# Antibody substitutions against a polymerase nucleotidyl transferase domain-containing protein

The target was a polymerase nucleotidyl transferase domain-containing protein: MAMTEEGLIEEAGRRLTAAAPDADIILFGSRARGEARPDSDLDLLVIEPDFARRGEEYGRLRKELRGLDVAIDLVIYRRREAEEWGDVPGSFLNRVLGEGRVLAGT

The starting antibody Fv, numbered sequentially along each chain, was: VH: QVQLVQSGAEVKKPGSSVKVSCKASGYNSDLYSANWVRQAPGQGLEYLGIIAVSEQIANYNEKFKGRVTITADKSTSTAYMELSSLRSEDTAVYYCARMNLTEIFKASAMAVWGQGTMVTVSS VL: DVVMTQSPLSLPVTLGQPASISCRSSQSLLNSGGNSQLYWFQQRPGQSPRRLIYQVSNRDSGVPDRFSGSGSGTDFTLKISRVEAEDVGVYYCMQLGETTYTFGQGTKLEIK

Structure prediction before any mutation:
């Protein structure tokens, strides 16, 4: 029953890597900042080279995370979107890329 | 690798405008963002602003707000910086620059720079 | 806005000797994730700036290992362990803030 916090993070990373082997996977939010509470979301950013439809890709990756005993906040972006917004001061991607912990990357 | 190629040198009169272009070329040359930085002769680097190309949203250094306009043409992978109401102190080399995402996606600002465009403002 | 202050502004160095450049910010650059958005650029005479170091201490590809960056909070340092003739130029620190990028004034490195 009781995976540790680090065990949940590692398992989420493994599942996402299996589903999207060319993606960069980044933990962000309170758990990346060391400020998490036991009931905090697991905030995950997945950056893939490309995908056709955002809703379908989100659903595909979300399905792989079923059964983990934690609330998950999943955000996906194409690489070109990360390159567009990643160096814009004040943007969400600028903040996440600056604070996040890389779980997997190519 | 991607290169940023800028338009040629310009000589302008006070009160006029200048528009400098910056084209991404080479391998995988799509342009998603572009920063603009200038450098007056013998002086340091000064940030002007950035454009997010797909959304056509620009953000400017407050010092230049109202005089600078940054635009982009997504289909040609080209960004533009226009500075109006030119003064002699606007004489500078104008650079474009963008980030390049590495294997580890941490903020990686201004990894790629254009060659610079000299703009001279004189009577 | 954050003010970035470099010292020295002029740095004459004998070939083969070490060089050290200081960059101080008016506000802490240490974000809640433990990362600082502090960058170092080199501008050789007549050339565009070139990024050397990103996020305090990471060398860009192709940057010689004689260059190193360190620091945290408000105090940051670029070191060259053994200066070569090709190192002549102006060095800038830069920070990425919430609203804009800010450069230091530059440090001119010269061979004496």

All structures and outcomes described here were computed, and none was measured.

## Heavy-chain Y32W/S33N/S54G/L101K

This variant's predicted affinity was lower than that of the starting design, the first incumbent. The original residues had gathered around target E83 and E84, with both serines forming hydrogen bonds. Disturbing this helix contact may have been costly, but the variant could not be placed reliably.

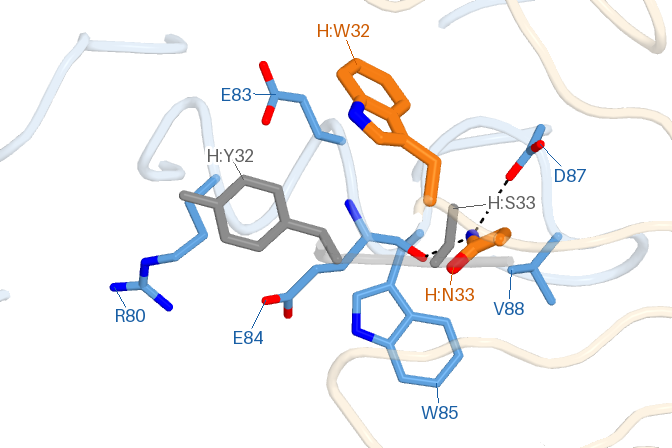
Heavy-chain S33N/Y32W near target R80, E83 and E84, with old side chains gray, new ones orange and target residues blue. The close-ups each come from a single predicted structure, whose polar contacts are dashed; a bond that most other predictions lack is treated as absent in the text.

## Heavy-chain I57M

The I57M variant was expected to bind about as well as the incumbent. Both side chains lay against target W85, suggesting that this CDR-H2 position accepted a more flexible hydrophobic residue. The substitution was not kept.

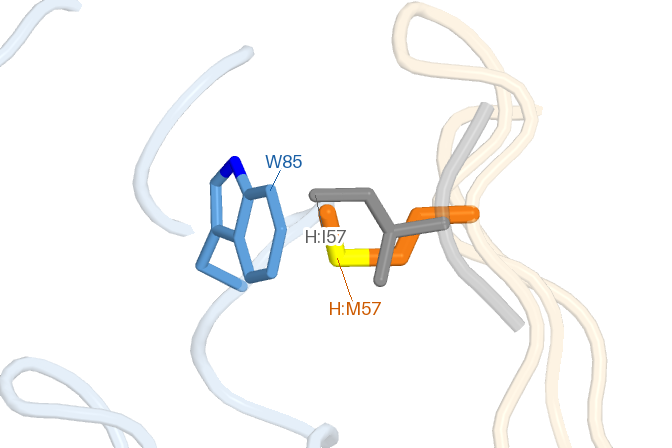
Heavy-chain I57M beside target W85.

## Heavy-chain E55F/I104L and light-chain S32E

The prediction flagged a possible affinity loss. Heavy-chain E55 had contacted target E84 and W85, heavy-chain I104 target V102, and light-chain S32 target R33. Without a dependable structure for the variant, the cause remained unclear.

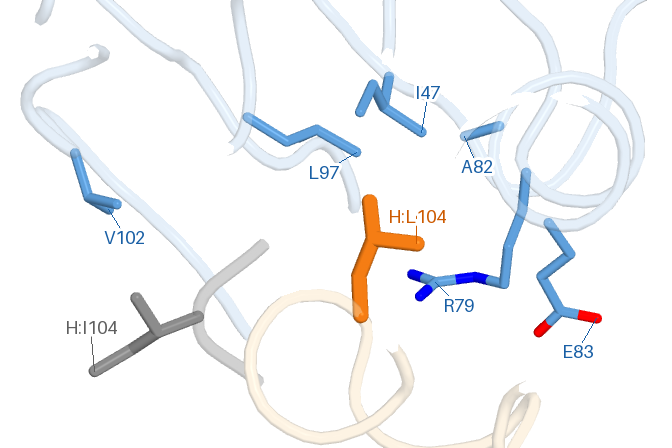
Heavy-chain I104L, overlaid on the incumbent's pose, near target I47, L97 and V102.

## Light-chain N31H

The computed affinity of N31H seemed unchanged. In CDR-L1, asparagine had only grazed target G98 and E99, and histidine likewise grazed E99, consistent with a peripheral role. The incumbent stayed.

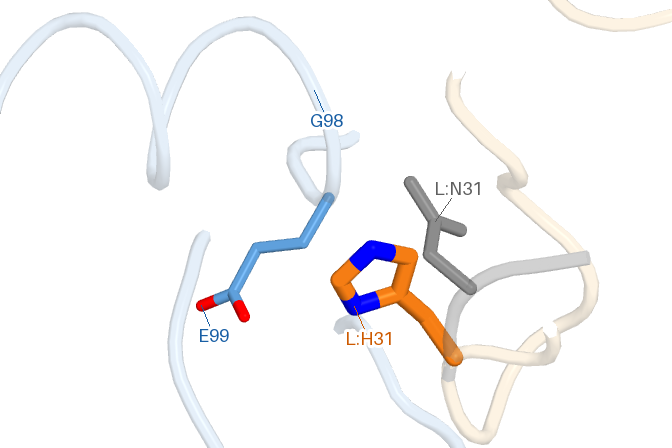
Light-chain N31H beside target G98 and E99.

## Heavy-chain Y32R/I50L/R98W/I104F

This design was predicted to bind less avidly than the incumbent. Heavy-chain Y32 had rested on target R80, E83 and E84, and heavy-chain I50 on target D87 and V88. Arginine might have complemented the glutamates, but no trustworthy pose emerged to show what any substitution did.

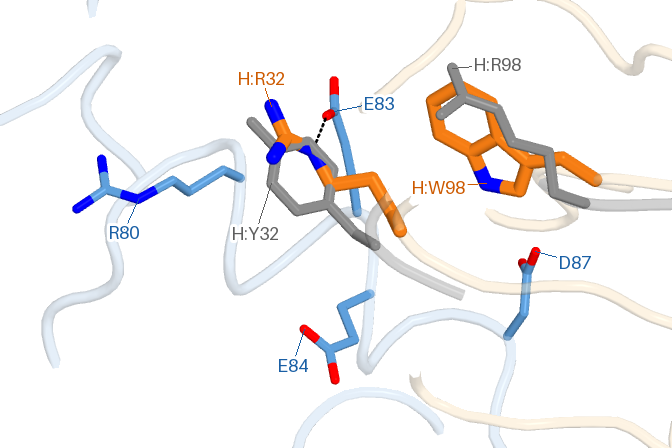
Heavy-chain Y32R/R98W near target R80, E83, E84 and D87.

## Heavy-chain M99R

M99R was flagged for a large predicted affinity gain and became the incumbent. In CDR-H3, methionine had packed against target E83, G86 and D87, with its backbone hydrogen-bonded to D87. Arginine still lay against target E83 and formed a salt bridge with D87. A positive charge on this acidic surface probably outweighed the lost contacts.

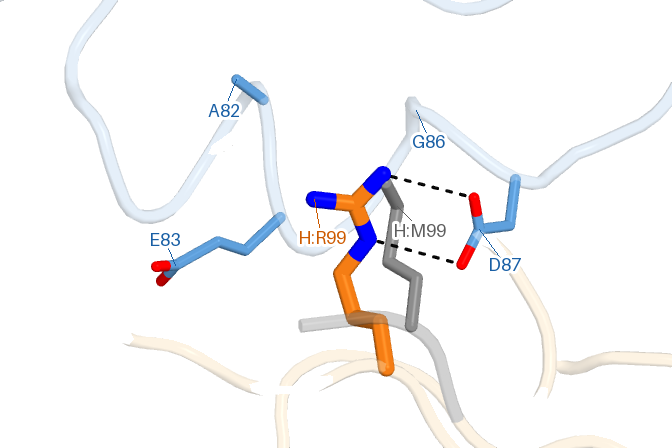
Heavy-chain M99R among target A82, E83, G86 and D87.

## Heavy-chain I104S

The modelled affinity of I104S appeared to match the incumbent's, and it was not retained. This CDR-H3 position exchanged target L97 for T106, while heavy-chain E103 and F105 gained contacts that may have compensated for the smaller side chain.

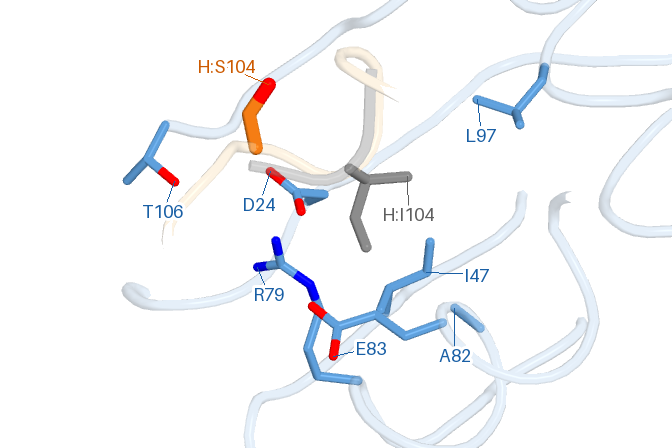
Heavy-chain I104S near target R79, L97 and T106.

## Heavy-chain I57W

I57W was expected to bind about as well as the incumbent. Tryptophan kept the contact with target W85 and also reached V88, but the added bulk brought no evident benefit, so isoleucine stayed.

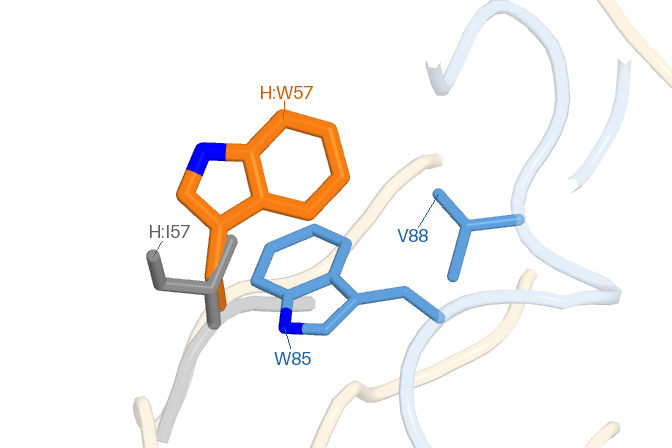
Heavy-chain I57W beside target W85 and V88.

## Heavy-chain I50N and light-chain G33M/L96I/Y101A

The prediction flagged a large possible affinity loss. Light-chain Y101 had hydrogen-bonded to the backbone of target D87 and covered P89, while heavy-chain I50 and light-chain L96 packed against the same loop. Removing the ring and introducing polar asparagine plausibly loosened this grip, although the new pose was uncertain.

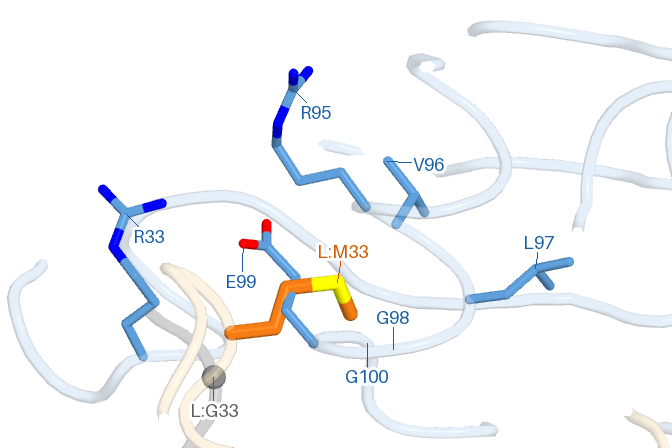
Light-chain G33M, overlaid on the incumbent's pose, near target R33, G98 and E99.

## Heavy-chain N59R and light-chain G33Y/G97R

This variant's computed affinity was lower than the incumbent's. Heavy-chain R59 traded packing against target P89 for a hydrogen bond to its backbone. Light-chain Y33 only brushed the target, and light-chain R97 found no lasting partner. Packing lost elsewhere, at target E84, D87 and L97, may have contributed.

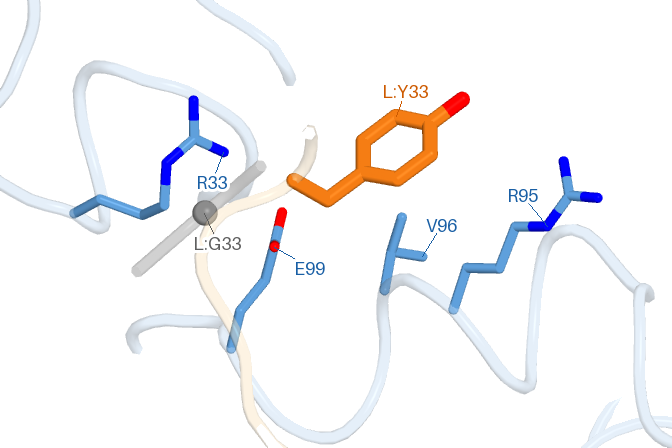
Light-chain G33Y near target R33 and E99, with the old binder overlaid on the new pose.

## Heavy-chain L31P/A52P and light-chain L96V

This design was predicted to bind far less avidly. Heavy-chain A52 had nestled against target E84 and W85, and light-chain L96 against target D87, P89 and N94. Prolines may have distorted the heavy-chain loops, and valine has less reach than leucine, but no reliable structure distinguished these explanations.

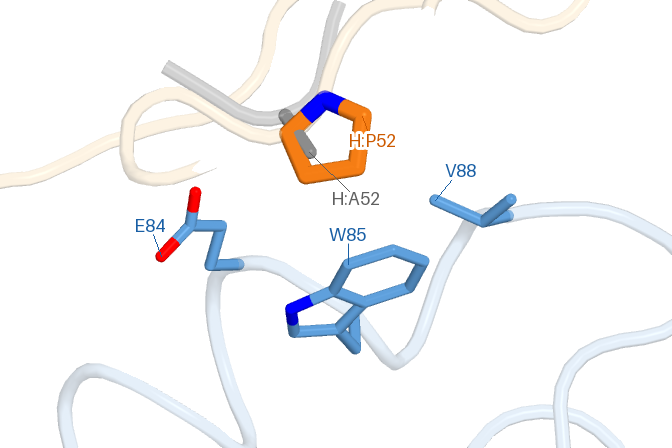
Heavy-chain A52P near target E84, W85 and V88.

## Heavy-chain Y32P/F105L and light-chain G97K

This combination was flagged for a predicted affinity gain and became the incumbent. Heavy-chain P32 retained tyrosine's packing on target E83 and E84 but not R80. Heavy-chain position 105 shifted from target I26, L97 and V102 to D24 and I26, while light-chain K97 made no persistent contact. The backbone of heavy-chain S108 gained a hydrogen bond to target D87, but the contacts did not clearly explain the improvement.

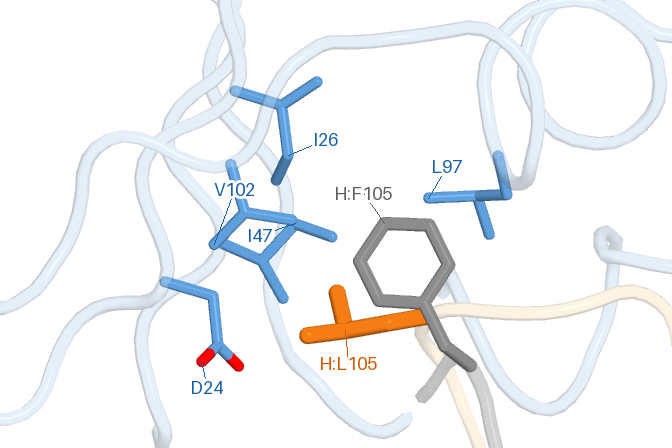
Heavy-chain F105L near target D24, I26, L97 and V102.

## Heavy-chain A52G/N59Y/R99Q and light-chain N31Y

Modelled affinity fell far below the incumbent's. Neutral glutamine could not preserve the salt bridge from heavy-chain R99 to target D87. That was a plausible cause, but the other replaced residues had also touched the target, and the variant's pose was unresolved.

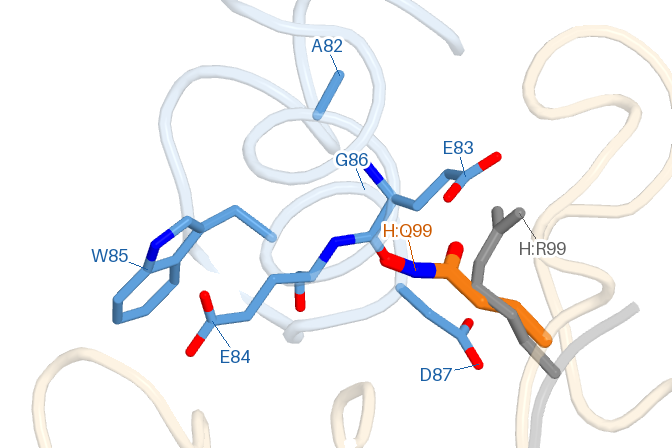
Heavy-chain R99Q near target E83, G86 and D87.

## Heavy-chain S108R

S108R was expected to bind far less avidly than the incumbent. Arginine reached target L97, but this CDR-H3 position lost its backbone hydrogen bond to target D87. Heavy-chain A109 also stopped packing there, and light-chain N35 lost its bond to target G98, suggesting that these surroundings accommodated the larger residue poorly.

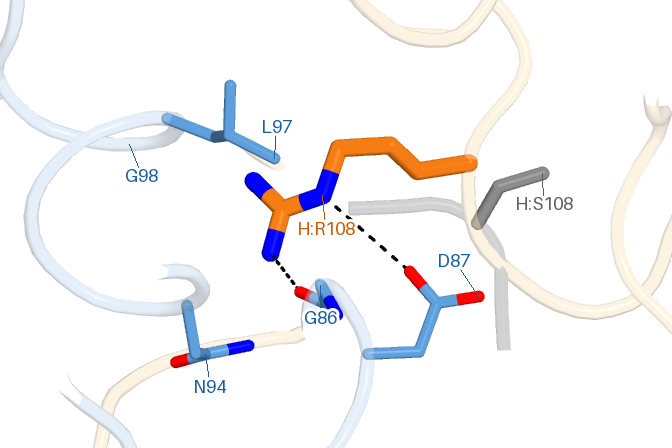
Heavy-chain S108R near target D87, L97 and G98.

## Heavy-chain V53N

The prediction flagged a large possible affinity loss for V53N. Valine's backbone had hydrogen-bonded to target E84, whereas asparagine scarcely reached it. The branched side chain may have held CDR-H2 in the shape that bond required.

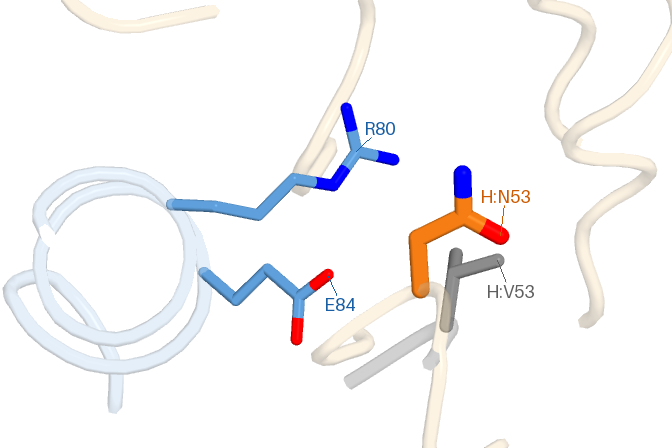
Heavy-chain V53N beside target R80 and E84.

## Heavy-chain A109L and light-chain S32L/L96P/T100S

This variant's computed affinity was far lower than the incumbent's. Heavy-chain L109 still touched target D87 but lacked alanine's backbone hydrogen bond. Light-chain P96 and S100 no longer reached target P89, although light-chain L32 added packing on target E99. A poorer fit around target D87 and P89 was a likely contributor.

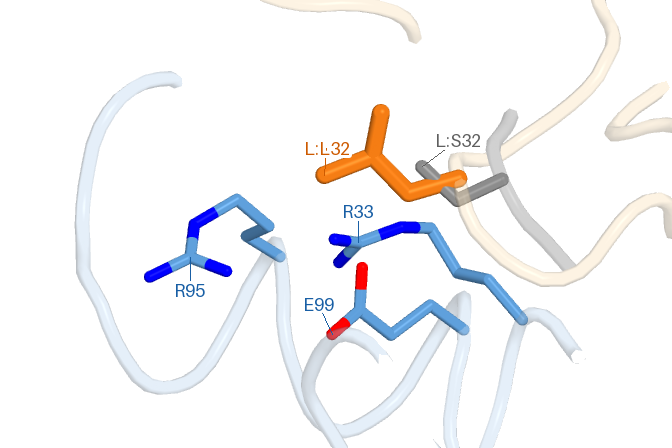
Light-chain S32L near target R33, R95 and E99.

## Heavy-chain S54D/I104S/K106F/S108R

This design was predicted to bind more avidly and became the incumbent. Heavy-chain D54 added a salt bridge to target R80, despite lying near the like-charged E84. Heavy-chain F106 covered target I26, L97 and V102, where lysine had made no lasting contact, while heavy-chain S104 only skimmed the surface.

Heavy-chain R108, strongly unfavorable alone, now hydrogen-bonded to the backbone of target G86 and N94. Its altered neighbors may have let it settle differently, but no single substitution could be credited.

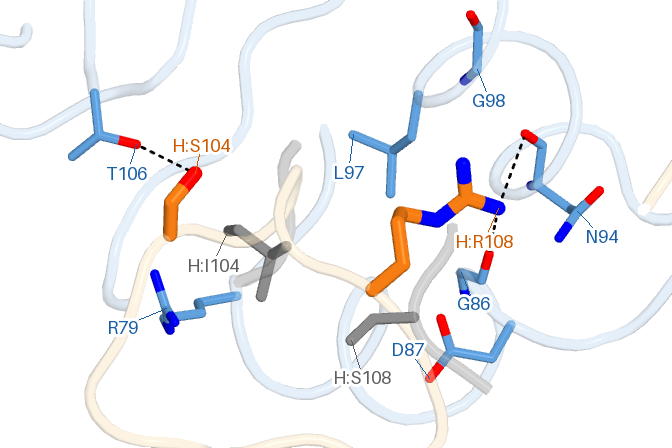
Heavy-chain S108R/I104S near target R79, G86, N94, L97 and T106.

## The final design

The best design overall carried heavy-chain Y32P/S54D/M99R/I104S/F105L/K106F/S108R and light-chain G97K, and was predicted to bind far better than the start: VH: QVQLVQSGAEVKKPGSSVKVSCKASGYNSDLPSANWVRQAPGQGLEYLGIIAVDEQIANYNEKFKGRVTITADKSTSTAYMELSSLRSEDTAVYYCARRNLTESLFARAMAVWGQGTMVTVSS VL: DVVMTQSPLSLPVTLGQPASISCRSSQSLLNSGGNSQLYWFQQRPGQSPRRLIYQVSNRDSGVPDRFSGSGSGTDFTLKISRVEAEDVGVYYCMQLKETTYTFGQGTKLEIK

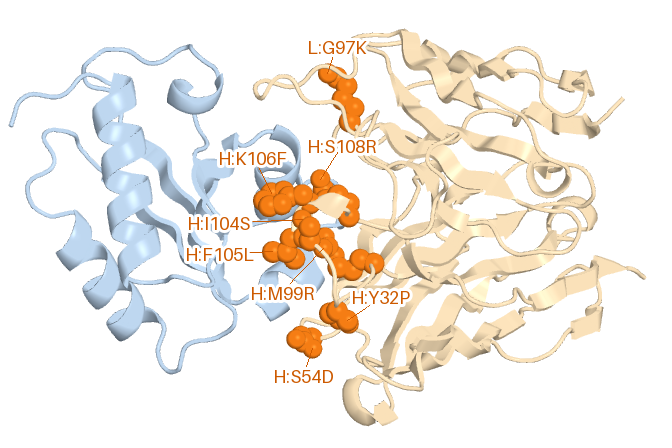
The final complex, with the target pale blue, the binder pale orange and side chains differing from the start as orange spheres.

## What the predictions favored

The clearest preference was for arginine at heavy-chain 99, opposite target D87. Around that loop, the best design kept hydrophobic heavy-chain I50, small heavy-chain A109, and light-chain L96 and Y101 against target P89. At target E84, the predictions favored valine over asparagine at heavy-chain 53, whereas heavy-chain 57 tolerated several hydrophobic side chains against target W85.

An acid at heavy-chain 54 facing target R80, an aromatic ring at heavy-chain 106 over the hydrophobic patch, and arginine at heavy-chain 108 were supported only as a group, together with heavy-chain I104S. The predictions argued against adding that arginine alone, and against combinations that removed the charge at heavy-chain 99 or stripped away light-chain packing on target P89.